Target, a ClpX-type ZB domain-containing protein from Clostridia: MDASRCLRCGNALTPDDTGAHRKLVNRGATAFICVRCLAGFLGVTEPFLREKIEYFRKSGCTLFQLQSSGDL

Starting binder, a 120-residue nanobody (VHH): QVQLQESGGGLVQAGGSLRLSCAASGSDSIFLVMGWYRQAPGKQRELVAHSLLYLDPIYADSVKGRFTISRDNAKNTVYLQMNSLKPEDTAVYYCNARDLTRNVRLLDYWGQGTQVTVSS

Modelled complex:
């Protein structure tokens, strides 16, 4: 099982992708889908879900604290 | 096997209220998403509301402030309280439940639908 790739689309996962999956699907997950695929599953848009990720980050959720993008 | 059973539909005058229920059987799991879609004749099925397990509920703009979704996880049941009903709310309302397996397979279940008719 390749934990570095989205199991639905195959795209490379970022820390926000795996963080969102753990937050919103299964905290103990070791297999993931990306935020785009997760948004489709939840019935929301990708921008909406990324806004929620920013909310969680700014609220101190540790799943989103060490981001490779450097956004803070 | 998972089955979704809707109830609570019917005929109501504009301005009235209805409460829809949807009970899931055949699974002990708490679904990540339970919600309601509706379809009027000649129109596409549209989202009405989703109860998300780990996020606040989502509502279509056309029903915000009038409809409230809630869930009883112990009964594996989702409810839609529909207030201030309008003729435009006339549709078949479908219950939907979604989950992801540990291997991230989509499970997607639908009820048979319940008719809501709002007369003017």
């Amino acid at each position: 099982m390749d934990a570095s790739r989205c199991l639905r689309c195959g795209n490379a996962l970022t820390p926000d992708d795996t963080g969102a999956h753990r937050k919103l699907v299964n905290r103990g997950a070791t297999a993931f889908i990306c935020v785009r695929c997760l948004a489709g599953f939840l019935g929301v848009t990708e921008p909406f879900l990324r806004e929620k990720i920013e909310y969680f980050r700014k609220s101190g959720c540790t799943l989103f604290q060490l981001q490779s993008s450097g956004d803070l | 096997q998972v089955q979704l059973q809707e109830s609570g539909g019917g005929l109501v005058q504009a301005g009235g209220s209805l409460r829809l229920s949807c009970a899931a059987s055949g699974s002990d799991s708490i679904f990540l998403v339970m919600g309601w879609y509706r379809q009027a004749p000649g129109k596409q099925r549209e989202l009405v509301a989703h109860s998300l397990l780990y996020l606040d509920p989502i509502y279509a703009d056309s029903v915000k402030g009038r409809f409230t979704i809630s869930r009883d996880n112990a009964k594996n049941t989702v409810y839609l309280q529909m207030n201030s009903l309008k003729p435009e709310d006339t549709a078949v309302y479908y219950c939907n439940a979604r989950d992801l397996t540990r291997n991230v397979r989509l499970l997607d279940y639908w009820g048979q639908g319940t008719q809501v008719t709002v007369s003017s």

The site is largely hydrophobic. Binder L32 and V33 in CDR1 and R98, L100 and L106 in CDR3 gather around target F41. CDR2 covers target L24, L42, V44, F48 and K52, while binder V104 reaches target L7, H21, A31 and I33. Numbering is sequential along each chain, with no antibody scheme. All structures and binding effects here are computed predictions, not experimental findings.

The first mutant combines Y54E, L55G, I58V and N103W. Binder Y54 and L55 rest on target L24, L55 also meets K52, I58 covers V44 and F48, and N103 grazes M1 and L7. Predicted binding worsens sharply, and the starting binder remains the working design. No reliable pose emerges. Stripping hydrophobic surface from CDR2 may be responsible, but the four substitutions cannot be separated.

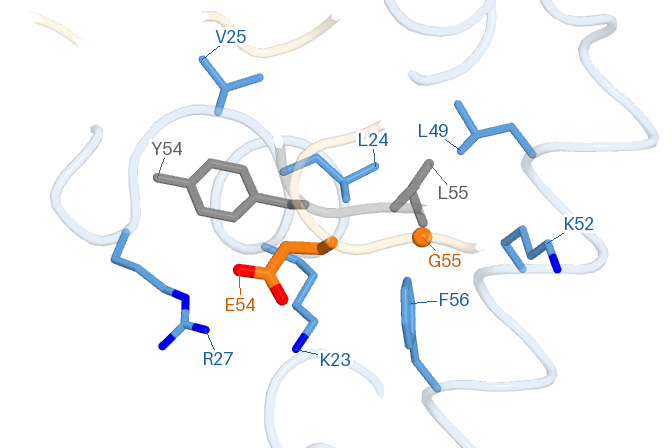
Y54E and L55G near target L24, K52 and F56, with old side chains in gray, new ones in orange and target residues in blue. Throughout, dashed lines are the polar contacts of just the one model drawn; the discussion ignores those that don't recur across predictions.

D99P replaces a CDR3 aspartate that only brushes target F41. Predicted affinity shows a steep decline from the working design, and proline is rejected. The complex has no dependable pose. Proline restricts the backbone and lacks an amide hydrogen, so it may distort the loop between the contact residues R98 and L100.

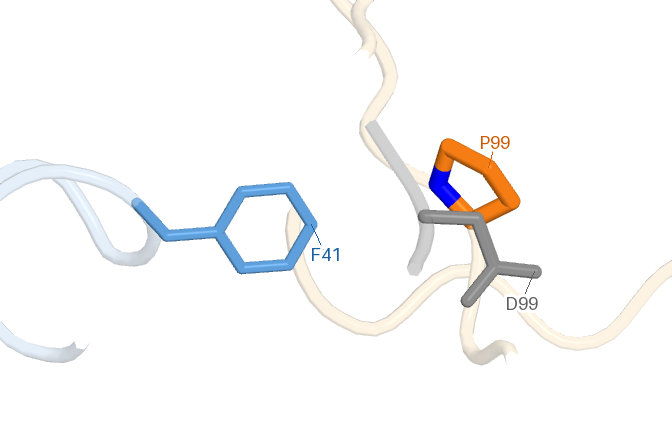
D99P beside target F41.

H50N, R98S and D99I come next. Binder H50 hydrogen-bonds to the backbone of target L42, R98 both bonds to the backbone of F41 and lies against that residue, and D99 grazes F41. Following these substitutions, the binder is expected to bind less tightly, so they are dropped. Its placement is uncertain. The shorter side chains at 50 and 98 may fail to reach the target backbone.

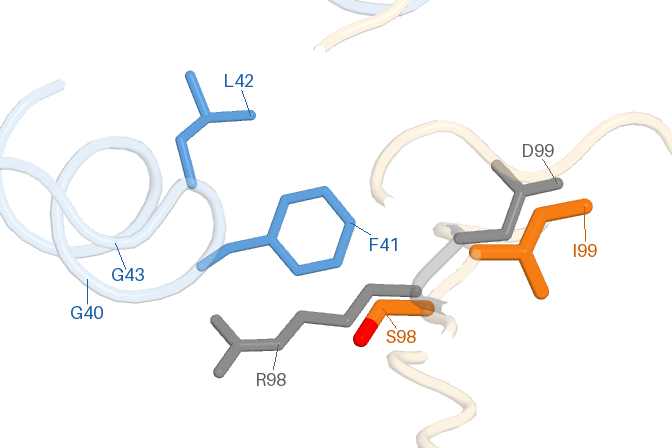
R98S and D99I near target G40, F41, L42 and G43.

I58F enlarges the CDR2 residue covering target V44 and F48. Modelled binding is about flat, and the working design keeps isoleucine. The ring covers the same pair, while binder H50 gains contact with target G43 and binder D56 forms a salt bridge with target K52. There is apparently room for an aromatic residue, but little reward.

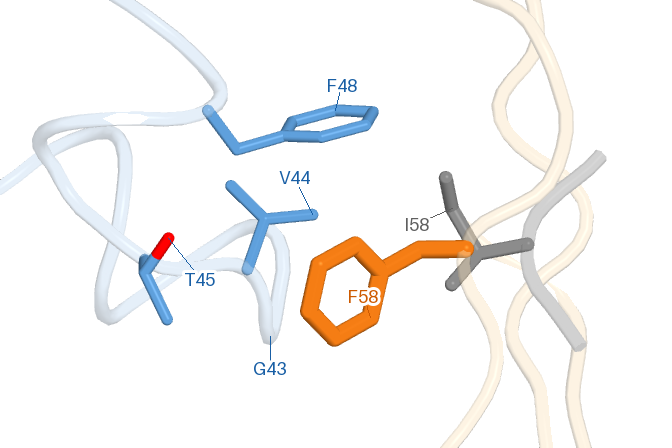
I58F with target G43, V44, T45 and F48.

I58Q puts a polar side chain where isoleucine meets target V44 and F48. It seems to enhance predicted affinity and enters the working design. Glutamine retains both neighbors, so the contacts do not explain the gain. Possibly its methylenes supply enough packing while its amide faces water.

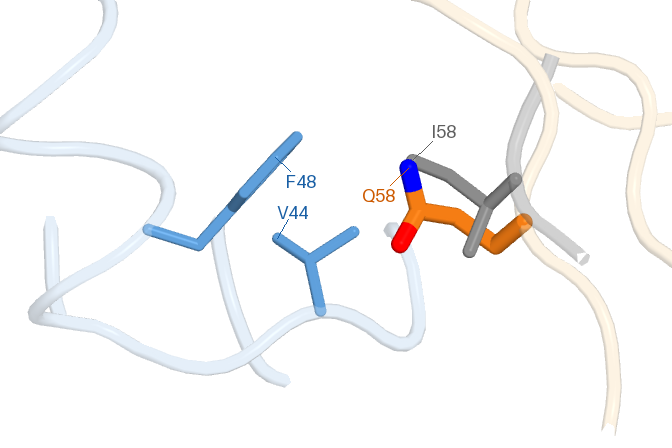
I58Q against target V44 and F48.

The next mutant carries L32K, D99G and V104L. Binder L32 sits on target V25 and F41, D99 skims F41, and V104 nestles among target L7, H21, A31, F32 and I33. Computed binding worsens, and the set is discarded. All three positions keep their partners, and binder R98 adds a hydrogen bond to the backbone of target G40. A charge on a hydrophobic patch, a looser loop or crowding at 104 could each be the cost.

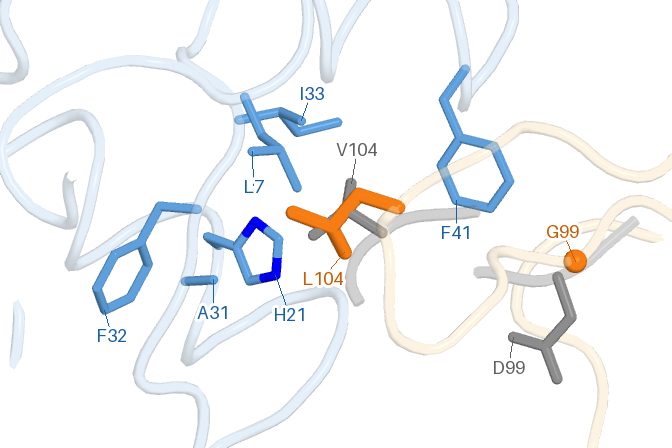
V104L and D99G with target L7, H21, A31, F32, I33 and F41.

L55H alters the CDR2 leucine lying against target L24 and K52. The affinity prediction is a large decline, so leucine stays. No trustworthy pose is found. This single substitution suggests that the spot needs leucine's shape and nonpolar surface, which a flat, polar imidazole does not supply.

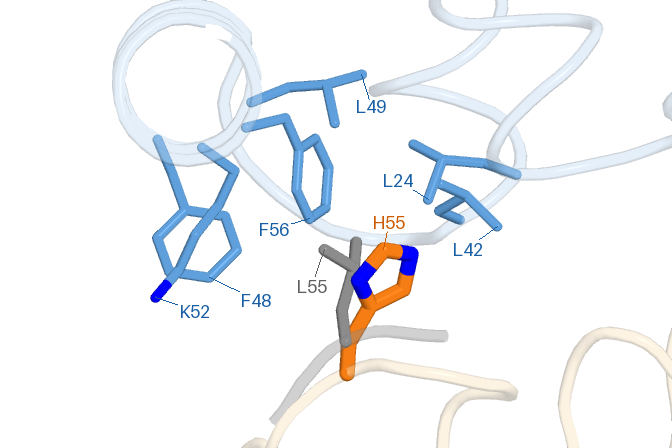
L55H, overlaid on the earlier pose, among target L24, F48, L49, K52 and F56.

D56E lengthens a CDR2 acid that forms a salt bridge with target K52 in the working design. The resulting binder is predicted to bind more tightly and becomes the working design. Glutamate keeps the bridge and reaches target F48, while binder Q58 loses its contact there. The extra methylene probably lets one residue both pair with the lysine and pack.

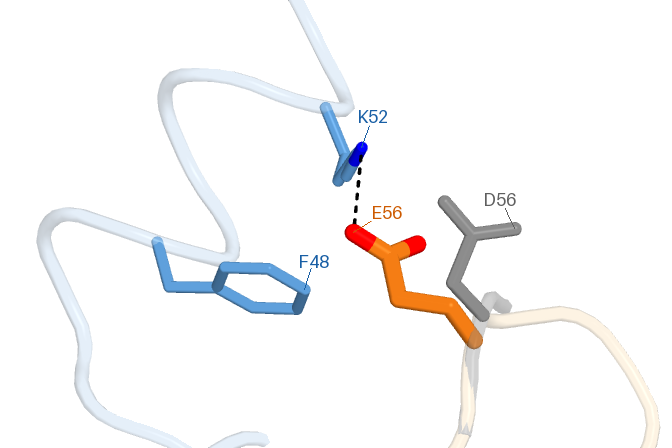
D56E with target F48 and K52.

Y54S, D99G and V104A each shrink a side chain. Binder Y54 leans on target L24, D99 grazes F41, and V104 contacts target L7, H21, A31 and I33. Modelled binding is far down against the working design, and none is kept. S54 only skims target K23, L24 and F56, G99 still grazes F41, and A104 holds only L7. Binder V33 also leaves F41. Thinner packing in several places may add up, though no single loss is shown to matter.

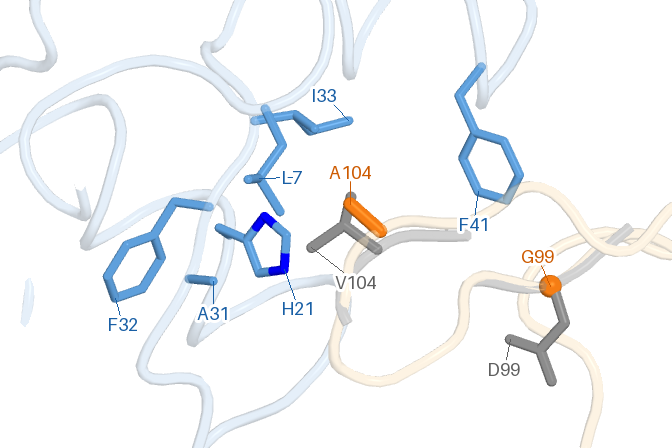
V104A and D99G with target L7, H21, A31, I33 and F41.

E56Q, R102H and V104M are tested together. Binder E56 pairs with target K52 and touches F48, R102 brushes N26 and A31, and V104 occupies its patch around L7 and H21. The combination seems to diminish predicted affinity and is set aside. Q56 keeps F48 but trades the salt bridge for a hydrogen bond, H102 grazes only A31, M104 loses A31, and binder L100 loses target V25. The penalty could come from either loop.

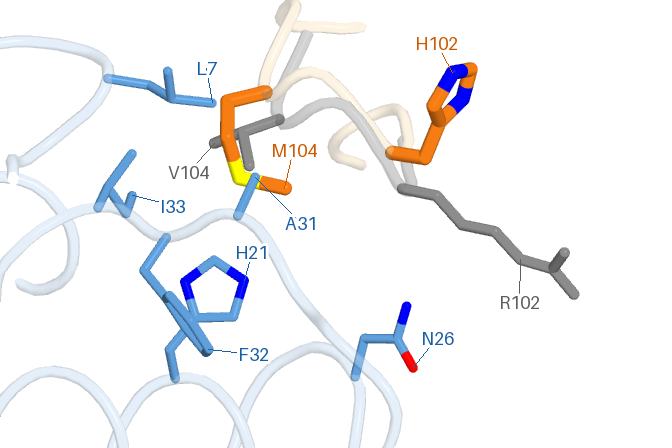
V104M and R102H near target L7, H21, N26, A31 and I33.

D99W places a bulky ring where aspartate lightly touches target F41. Predicted binding worsens, and aspartate stays. Tryptophan makes no more contact than before, and binder V33 comes away from F41. The bulk may disturb neighboring residues without adding useful packing.

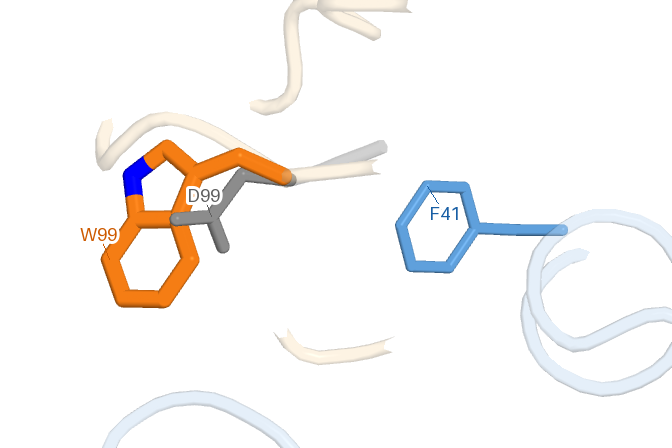
D99W beside target F41.

Another mutant joins V33I, H50M and L55Y. Binder V33 rests on target F41 and L42, H50 now only grazes L42 and G43, and L55 fits against target L24, K52 and F56. Computed affinity shows a major decline, leaving the working design unchanged. The pose is unresolved. Another ring at 55 is a plausible cause, given L55H, but the other two substitutions may contribute.

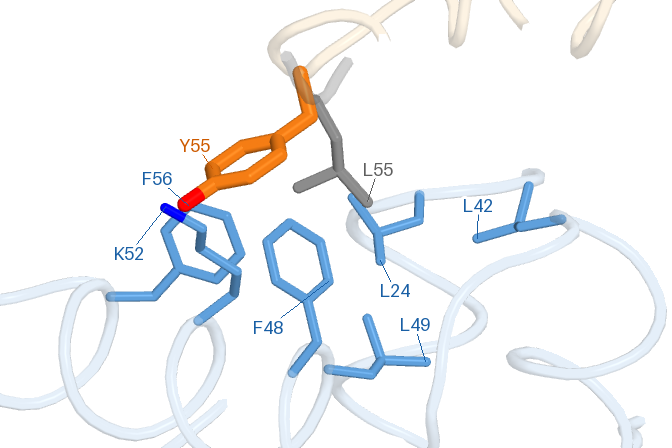
L55Y, overlaid on the earlier pose, among target L24, F48, L49, K52 and F56.

Y54W, L100F and V104I enlarge three hydrophobic residues. Binder Y54 touches target L24, L100 covers V25 and F41, and V104 meets target L7, H21, A31 and I33. With them, the binder is expected to bind much less tightly, and they are rejected. W54 stays on L24 and F100 adds target I33, but I104 loses A31 and I33, and binder V33 loses F41. The added volume may keep the surfaces from seating together.

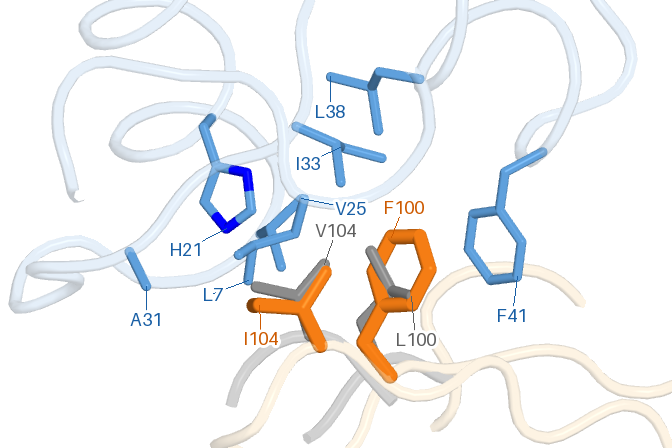
V104I and L100F with target L7, H21, V25, A31, I33 and F41.

L32I, D99N, R102S and N103L form the next mutant. Binder L32 packs against target V25 and F41, while D99, R102 and N103 make only glancing contacts, with F41, N26 and A31, and L7 respectively. Modelled binding is up, and all four join the working design. Binder I32 keeps both partners and the other three remain peripheral, so the contacts offer no clear explanation. A change in CDR3's preferred shape is one possibility.

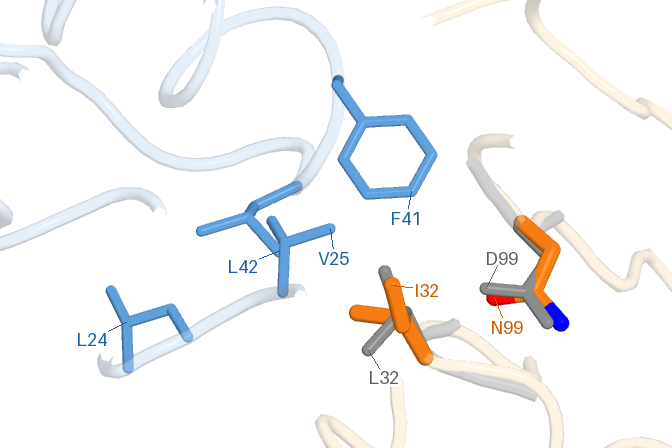
L32I and D99N near target L24, V25, F41 and L42.

V104G, L106I and D108S all lie in CDR3. Binder V104 contacts target L7, H21, A31, F32 and I33, L106 lies on F41, and D108 has no steady partner. The trio seems to enhance predicted affinity and is carried forward. G104 gives up valine's packing but makes a backbone hydrogen bond to target R8, and I106 touches both R8 and F41. Binder L100 gains target I33, while R98 loses its packing on F41 and bonds to the backbone of L42. Glycine may allow a loop arrangement that alanine and larger residues do not, although its effect is not isolated.

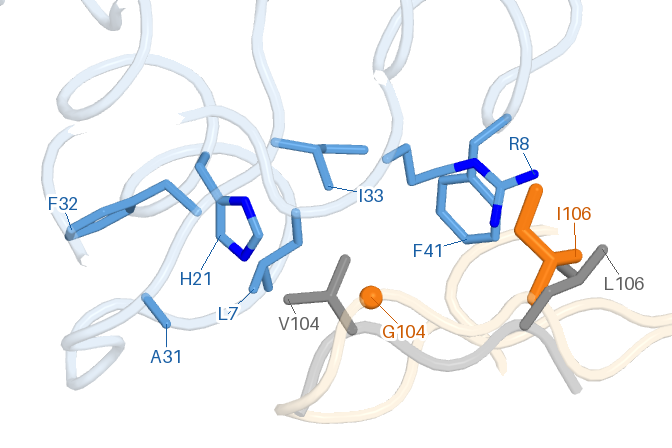
V104G and L106I with target L7, R8, H21, I33 and F41.

H50Q, L52I and Y54G change CDR2. Binder H50 lies against target G43, L52 skims L42 and V44, and Y54 rests on L24. Predicted binding improves, making this the working design. Q50 hydrogen-bonds to the backbone of target L42 and G43, I52 settles on L42, and G54 only grazes target L24 and F56. Binder R98 regains its packing on F41 as V33 loses its own. A closer fit around L42 probably outweighs the missing tyrosine.

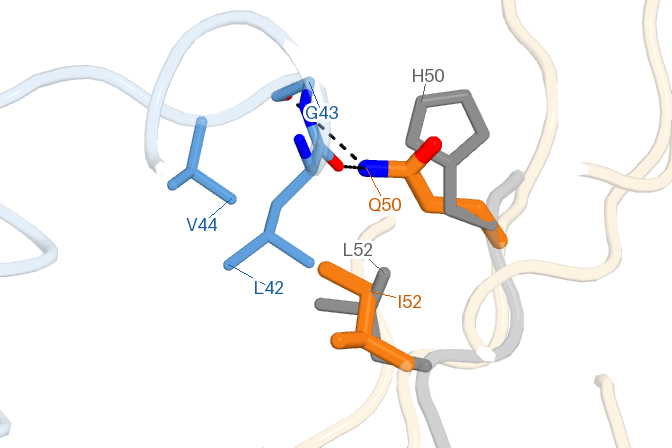
H50Q and L52I along target L42, G43 and V44.

G54R gives a long, charged side chain to a position that just brushes target L24 and F56. Predicted affinity shows no real departure from the working design, which keeps glycine. Arginine only skims target K23, L24 and F56, suggesting that this position now lies at the edge of the interface.

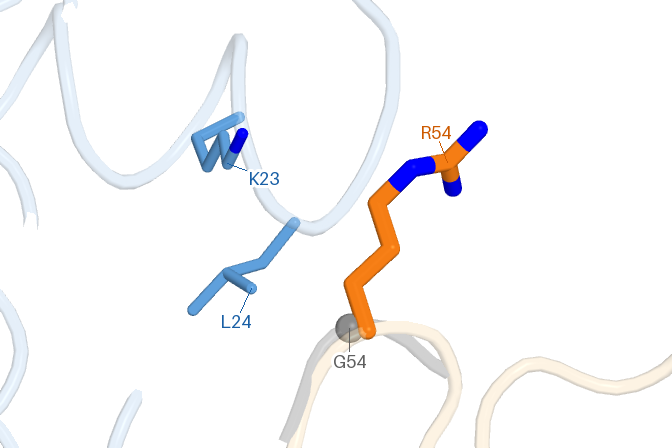
G54R near target K23 and L24.

E56P replaces the binder glutamate paired with target K52. This mutant is expected to bind about as tightly as the working design, and glutamate is retained. Proline packs against K52 without a salt bridge. That contact or a stiffer loop may compensate, so the charge appears dispensable in this setting.

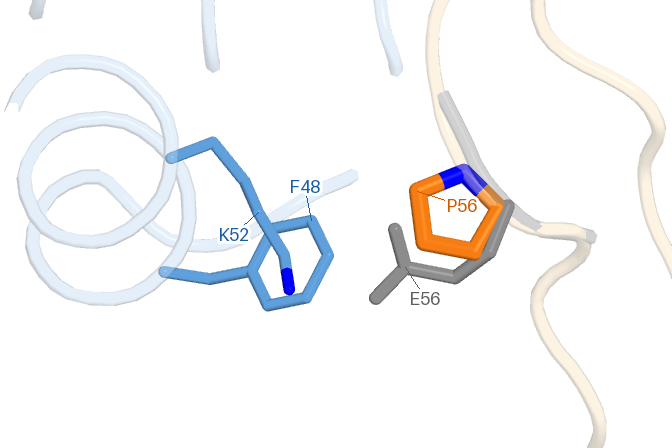
E56P with target F48 and K52.

The best design overall carries L32I, H50Q, L52I, Y54G, D56E, I58Q, D99N, R102S, N103L, V104G, L106I and D108S. It has a confidently modelled interface and is predicted to bind far better than the starting nanobody.

Final binder: QVQLQESGGGLVQAGGSLRLSCAASGSDSIFIVMGWYRQAPGKQRELVAQSILGLEPQYADSVKGRFTISRDNAKNTVYLQMNSLKPEDTAVYYCNARNLTSLGRILSYWGQGTQVTVSS

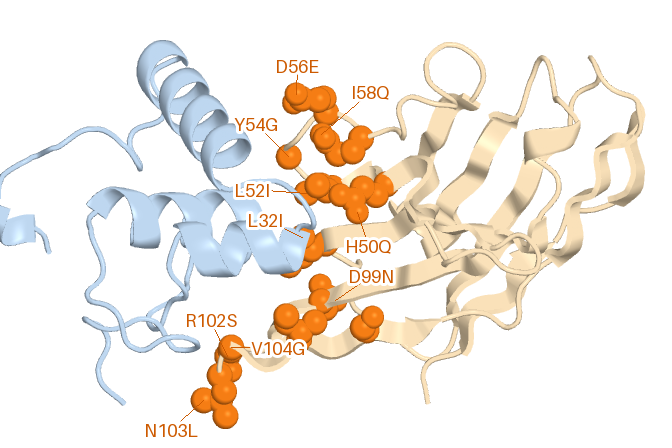
The final complex, with the target in pale blue, the binder in pale orange and side chains that differ from the start as orange spheres.

For this target, the predictions favor aliphatic cover for V25, F41 and L42, supplied by binder I32, V33, I52, L100 and I106. They favor leucine at binder position 55, against target L24, K52 and F56, and long polar side chains at 50 and 98 that hydrogen-bond to the target backbone from F41 to G43. Glutamine suits position 58, over target V44 and F48. Glutamate suits 56, beside target K52, though proline does about as well. Glycine at 104, bonded to target R8, is favored in the company of I106 and S108, and position 54 accepts glycine or arginine in the final setting.

The clearest things to avoid are histidine at 55 and proline or tryptophan at 99, each predicted to weaken binding on its own. Other replacements of L55, shortening positions 50 and 98 together, and larger side chains at 100 or 104 are also disfavored, though only on evidence from combined substitutions.